# Mutating a nanobody against an Enterococcus faecalis transcriptional regulator

Target, a transcriptional regulator from Enterococcus faecalis: MSVLILPTIRTNNFIDKEHLRKIKHLWEINTLKIETQFSKGGSIVCIYHSYQKDFKSDYSMTICEEELLDKYFDKSNYWWKTYEVEQENQLGLVETWLKIWMEEEQKIIRRVYDFDYAVYHSNGQIEIRIATVK

Starting nanobody, numbered sequentially along its chain: QVQLVESGGGLVQAGGSLRLSCAASRSMASLQLVGWYRQAPGKQRELVADISNDGSALYADSVKGRFTIARDNAKNTAYLQMNSLKPEDTAVYYCNAFRMDSLPHDLWGQGTQVTVSS

Co-folded model of the target and the binder:
């Protein structure tokens, strides 16, 4: 059993009044890791996992180098939908998540809620990968 | 790119007041957290106060009841009202913002000196 030993936060986007400060702290403590990874042309993943139920419920966040994702999380059981984040929009990440939630509400996708992740590329591109039921 | 410019520092007697401003060059609404850190000579930078885009404020224990943080998204400016100043408040005060949509997530101003004389 691979125990997740990386720094991890637990929060809720809707009821945890500290969620932004927890997210900021998680990124802050990973600053050197992120800088090192980007200097090699590598990517960083932000992993959303341990959902209590759905996007309205509690969940955990962990940040790591892209190549470490498979050590702790198994992607092979699901289909994956990729959403590109619009870079010129300063609310692009937020609007992308709103699109994902809308698509779920409209039954366009069926989310698994095991884990999902965002990929931060060294060139500034961001994409969100959502686990879906086949 | 968003830039942060602090103003309002200076020299003040103990017990006095100052108001710091942090002007954002672009939409402040895209900045999820805005606040101030301070650094005295020989000490580590420490959080003074921050405020989220929904208005939730957090204060360091050493400034609670004396300092008030606010943000005005229409003016793209955040404010730190500092009352009942003490010599131990002497430091360089840095505006900081956190944004989720691009790296680097943290943005820093260049700092403004606050000196409180006894």
């Amino acid at each position: 059993m691979s125990v997740l030993i990386l720094p991890t936060i637990r929060t809720n986007n809707f009821i945890d009044k500290e969620h932004l400060r927890k997210i900021k702290h998680l990124w802050e403590i990973n600053t050197l890791k992120i800088e090192t990874q980007f200097s090699k042309g590598g990517s960083i993943v932000c992993i959303y996992h341990s959902y209590q139920k759905d996007f309205k419920s509690d969940y955990s966040m962990t940040i790591c180098e892209e190549e470490l994702l498979d050590k702790y999380f198994d992607k092979s059981n699901y289909w994956w939908k990729t959403y590109e984040v619009e870079q010129e929009n300063q609310l692009g990440l937020v609007e992308t998540w709103l699109k994902i939630w809308m698509e779920e509400e409209q039954k366009i996708i069926r989310r698994v809620y095991d884990f999902d992740y965002a990929v931060y590329h060294s060139n500034g591109q961001i994409e969100i990968r959502i686990a879906t039921v086949k | 790119q968003v830039q942060l410019v602090e103003s309002g520092g200076g020299l003040v007697q103990a017990g006095g007041s100052l108001r710091l401003s942090c002007a954002a060059s672009r939409s402040m609404a895209s900045l999820q957290l805005v606040g101030w850190y301070r650094q005295a000579p020989g000490k580590q930078r420490e959080l003074v106060a921050d405020i989220s885009n929904d208005g939730s404020a957090l204060y360091a224990d050493s400034v609670k009841g004396r300092f008030t943080i606010a943000r005005d998204n229409a003016k793209n400016t955040a404010y730190l009202q500092m009352n009942s100043l003490k010599p131990e408040d002497t430091a360089v005060y840095y505006c900081n913002a956190f944004r989720m949509d691009s790296l680097p997530h943290d943005l820093w101003g260049q700092g403004t000196q606050v000196t409180v004389s006894s």

All structures and outcomes here are computed predictions, with no lab measurement behind them.

## D101N + D106Q

True or false: D101N + D106Q and its parent, the starting nanobody, are predicted to bind about equally?

Result: False; the mutant is predicted to bind better and becomes the parent. In CDR3, N101 stays against target Q90, L91 and L93, moving its hydrogen bond from the backbone of L93 to that of Q90. Q106 reaches target K24 and hydrogen-bonds to E28, an acid that plausibly prefers an amide to aspartate. Either mutation could be responsible.

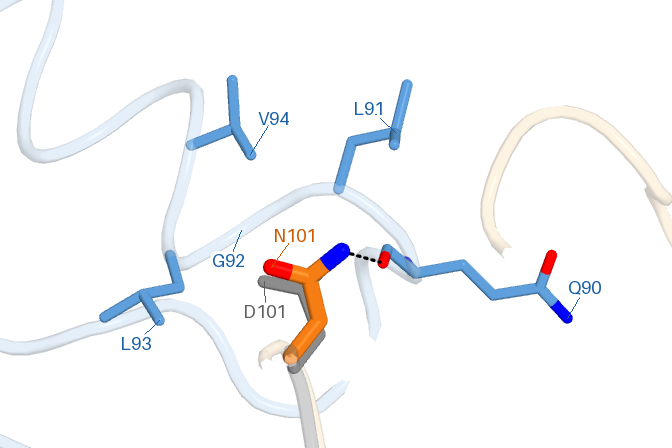
D101N beside target Q90, L91 and L93, with the old side chain gray, the new one orange and target residues blue. Throughout, dashed lines are the polar contacts of just the one model drawn; the text follows the consensus of the predictions, so the two can differ.

## R26L + D50L

After R26L + D50L, is the nanobody expected to attach better?

Result: No, far less well, and no reliable pose emerges. In the parent, R26 touches target Q90 and D50 forms a salt bridge with target R21. Leucine cannot replace that charge pairing, which may explain the loss.

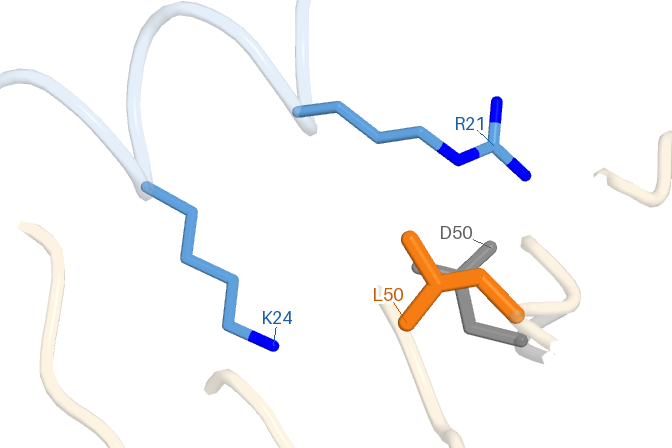
D50L near target R21 and K24, overlaid on the parent's pose.

## R26N + H105L

Does R26N + H105L improve, impair or maintain predicted binding?

Result: It likely maintains it, and the parent stays. Leucine lies against target W27 as histidine does, while N26 only grazes target Q90. R26 thus looks dispensable, pointing to D50L as the previous mutant's problem.

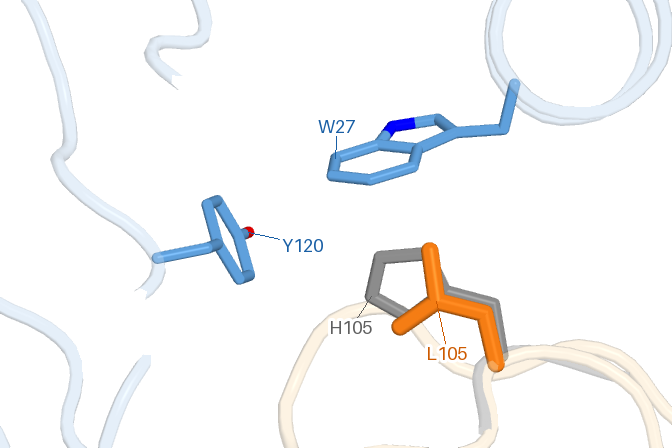
H105L beside target W27 and Y120.

## D50A + S52A

Would D50A + S52A bind more weakly than the parent, or more strongly?

Result: Far more weakly, the prediction says, with no dependable placement on the target. The parent's S52 only brushes target L20 and R21, so losing the D50 salt bridge is again the likelier cause.

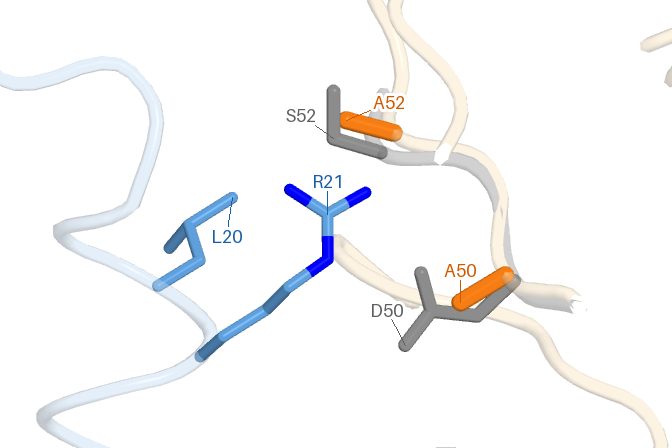
D50A and S52A near target L20 and R21, overlaid on the parent's pose.

## S27T + S52Y

True or false: S27T + S52Y binds about as well as the parent?

Result: False; predicted binding is far worse. T27 has no stable contact. Y52 meets target L20 and R21 and hydrogen-bonds to the K17 backbone, but binder L33 loses target L20 and binder S56 loses its bond to target R21. The large ring may crowd its neighbours.

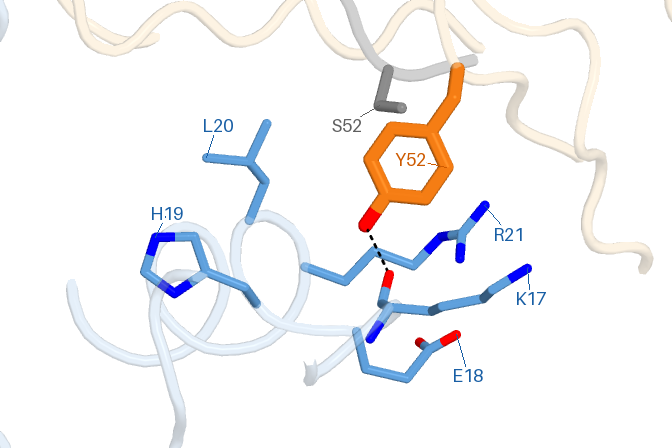
S52Y beside target K17, L20 and R21.

## N101L + Q106Y

Can you say whether N101L + Q106Y attaches better than the parent?

Result: It is predicted to attach far less well. L101 gives up the hydrogen bond to target Q90 and the contact with L93, while Y106 bonds to the backbone of target E28 but leaves K24. Amides may suit both sites better.

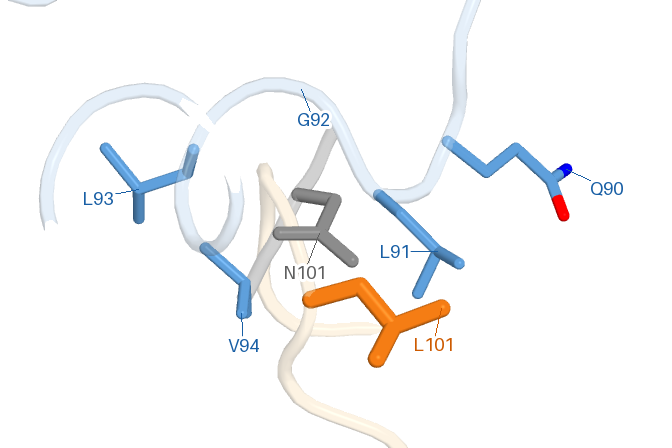
N101L beside target Q90, L91 and L93.

## M100L + L103P

What is your estimate: does M100L + L103P improve, impair or maintain binding?

Result: Predicted binding improves, and this mutant becomes the parent. Where M100 rests on target I23, L100 lightly touches a hydrophobic patch of L20, I23, L93, V94 and Y120. P103 keeps target F38 and adds Y120, and binder S30 and S102 gain hydrogen bonds. Proline may stiffen CDR3 helpfully, though neither mutation is tested alone.

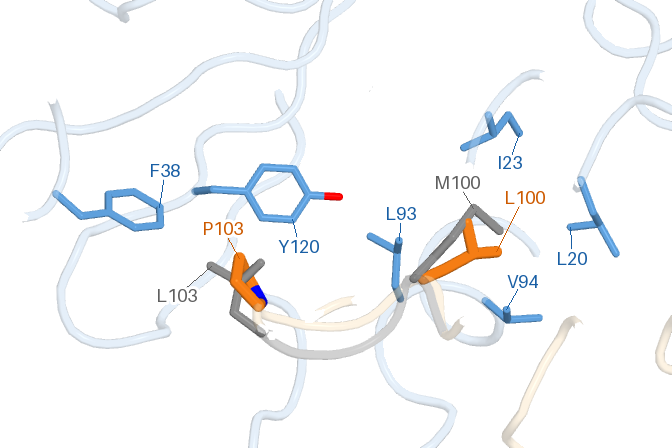
M100L and L103P among target I23, F38, L93 and Y120.

## L58A + F98W

Would L58A + F98W be a weaker or a stronger binder than the parent?

Result: Weaker, by prediction. A58 still touches target R21, though alanine offers less surface. W98 keeps target I23 and K24 and trades W27 for L20. Nearby, binder H105 and Q106 lose packing against target W27 and E28, respectively. This pair alone cannot show which mutation is costly.

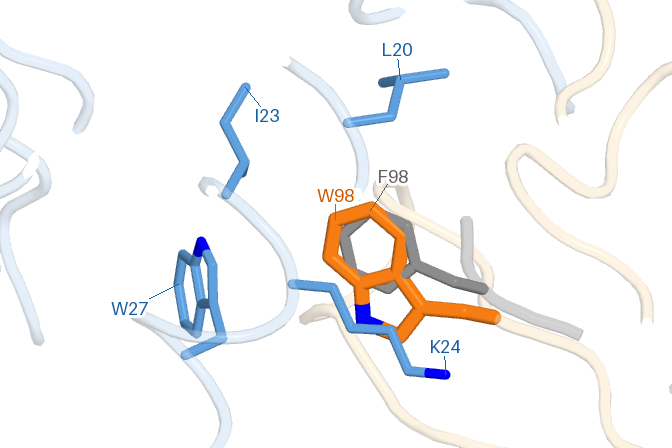
F98W beside target L20, I23, K24 and W27.

## S56D + N101L

True or false: S56D + N101L and the parent bind about equally?

Result: False; the mutant is predicted to bind worse. D56 gains a salt bridge to target R21 but approaches the like-charged E18. In this parent, N101 hydrogen-bonds to the target backbone at N89, Q90 and L93, which a leucine side chain cannot do. Both N101L mutants fall behind, suggesting that polar bonding matters here.

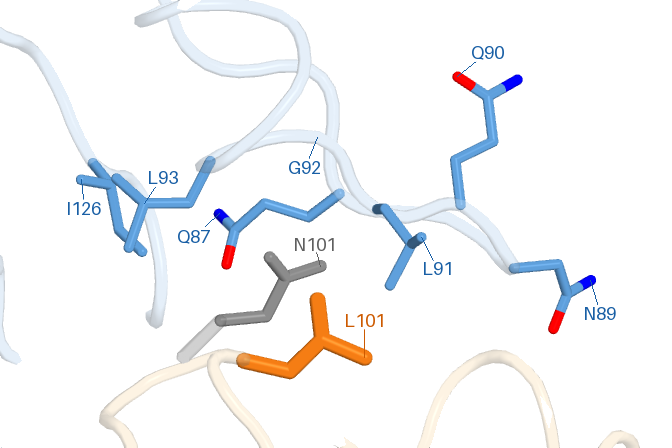
N101L beside target N89, Q90 and L93.

## L33Y + S102T

Does the nanobody attach better after L33Y + S102T?

Result: No, it is expected to attach far less well. Y33 meets target L20, R21 and K24 as leucine does, but the pose shifts and binder R26 and S30 lose target Q90. T102 drops serine's bond to the target G124 backbone. Tyrosine may be too bulky at position 33.

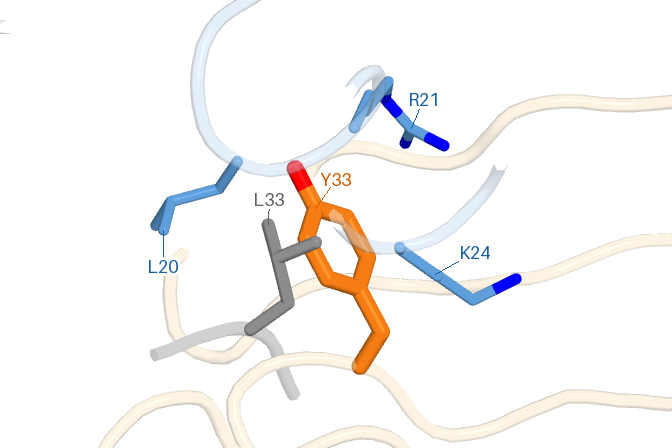
L33Y beside target L20, R21 and K24.

## I51G + S56Y

Is binding improved, impaired or maintained by I51G + S56Y?

Result: Maintained, in the prediction, and the parent is kept. Position 51 only skims target R21 either way. Y56 adds contact with target K17 and retains the hydrogen bond to R21, which comes from the binder's backbone and so need not depend on serine.

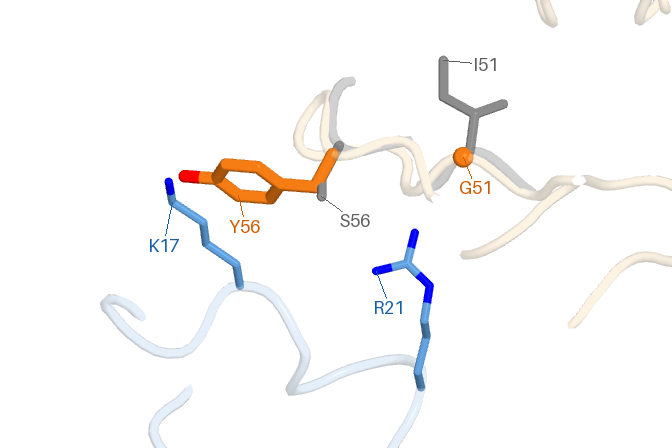
I51G and S56Y near target K17 and R21.

## Q32M + Q106W

Would Q32M + Q106W weaken or strengthen binding?

Result: It is predicted to weaken it. M32 keeps glutamine's contact with target L20. W106 adds target W27 but gives up the hydrogen bond to E28, and binder S30 and S102 lose their bonds too. The added ring surface apparently does not compensate.

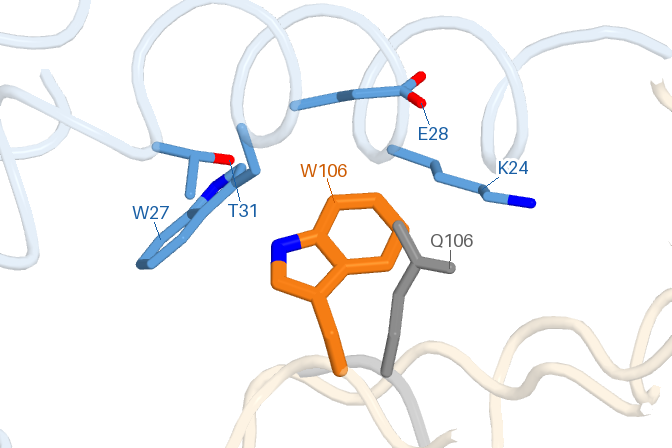
Q106W beside target K24, W27 and E28.

## N96R + F98L

True or false: N96R + F98L roughly matches the parent in binding?

Result: False; computed binding is far worse, and the pose is uncertain. The parent's N96 hydrogen-bonds to target K24, whose positive charge would probably repel arginine. F98L also removes a ring that covers target I23, K24 and W27, so both mutations may contribute.

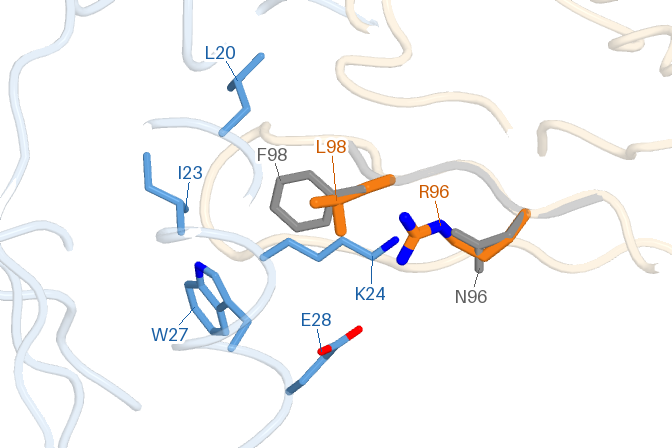
N96R and F98L near target I23, K24 and W27, overlaid on the parent's pose.

## S30I + L33Y

With S30I + L33Y, does the nanobody hold the target better?

Result: No, its predicted hold is far weaker. I30 loses serine's hydrogen bond to target Q90 and its contact with L91. Y33 keeps leucine's partners, but the nanobody moves and binder D50 loses its packing against target R21. Both L33Y mutants shift, making tyrosine the main suspect.

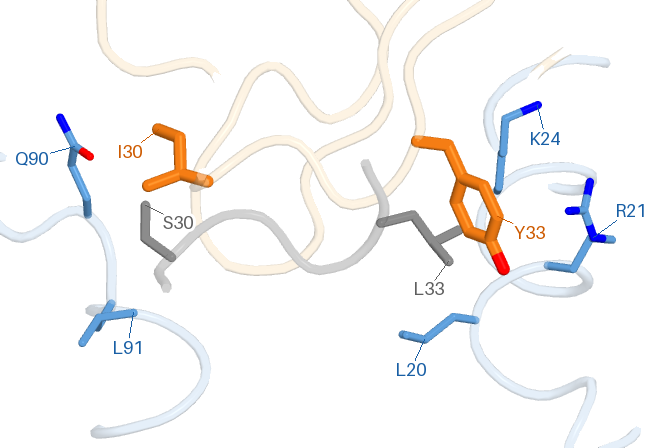
S30I and L33Y near target L20, R21, K24 and Q90.

## F98W + P104S

Would you expect F98W + P104S to improve, impair or maintain binding?

Result: It improves modelled binding, and the mutant becomes the parent. W98 again exchanges target W27 for L20, but now S104 settles against target W27 and I34, where proline has no lasting contact. The mutations may complement each other. The earlier setback with W98 could reflect L58A or the absence of S104.

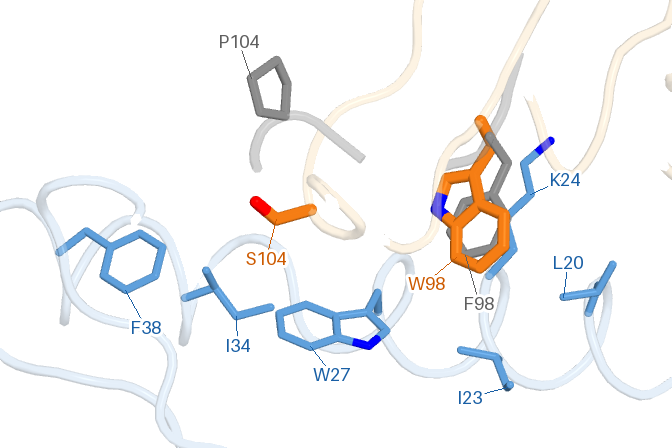
F98W and P104S among target L20, K24, W27 and I34.

## N101Y + P103I

Would N101Y + P103I bind more weakly or more strongly than the parent?

Result: Far more weakly, as modelled. Y101 touches target Q90 without asparagine's bonds to the target backbone. I103 keeps target W27 but swaps Y120 for F38. This fits a preference for N101, though losing proline's rigidity may also matter.

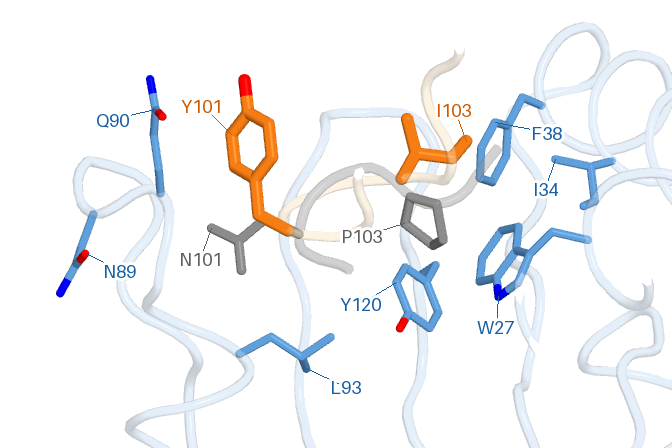
N101Y and P103I near target W27, F38, Q90 and Y120.

## R26K + L100Y

True or false: R26K + L100Y leaves binding about unchanged?

Result: False; it is predicted to be far worse. K26 loses only a faint contact with target Q90. Y100 keeps target I23 and reaches L93, but both it and binder W98 come away from target L20. The larger, more polar ring may fit this hydrophobic patch poorly.

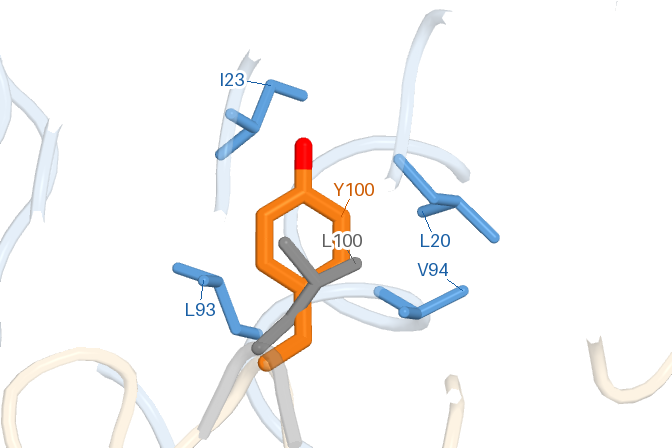
L100Y beside target L20, I23, L93 and V94.

## What this target wants from a binder

The best design carries F98W + M100L + D101N + L103P + P104S + D106Q. Its interface is confidently modelled, and it is predicted to bind far better than the starting nanobody.

Final sequence: QVQLVESGGGLVQAGGSLRLSCAASRSMASLQLVGWYRQAPGKQRELVADISNDGSALYADSVKGRFTIARDNAKNTAYLQMNSLKPEDTAVYYCNAWRLNSPSHQLWGQGTQVTVSS

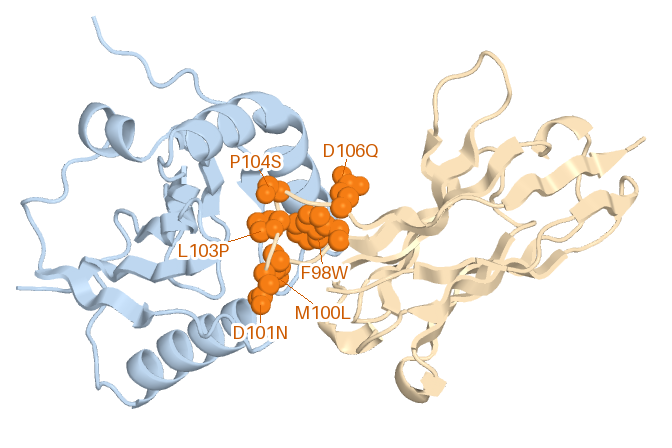
The final complex, with the target pale blue, the binder pale orange and side chains that differ from the start as orange spheres.

The predictions favor polar partners for the target's charged helix residues: an acid at binder position 50 for R21, binder Y37 and N96 for K24, and glutamine at 106 for E28. The target loop around Q90 suits small polar side chains, with binder S30 alongside it and N101 bonding to its backbone.

For target L20 and I23, they favor leucines at binder positions 33 and 100 and an aromatic ring at 98. Binder P103 and S104 together cover target W27, I34 and Y120.

Since the mutations come in pairs, these preferences are inferences. The predictions argue against removing the acid at binder position 50, putting arginine at 96, placing tyrosine at 33, 52 or 100, and exchanging the amides at 101 and 106 for hydrophobic or aromatic side chains.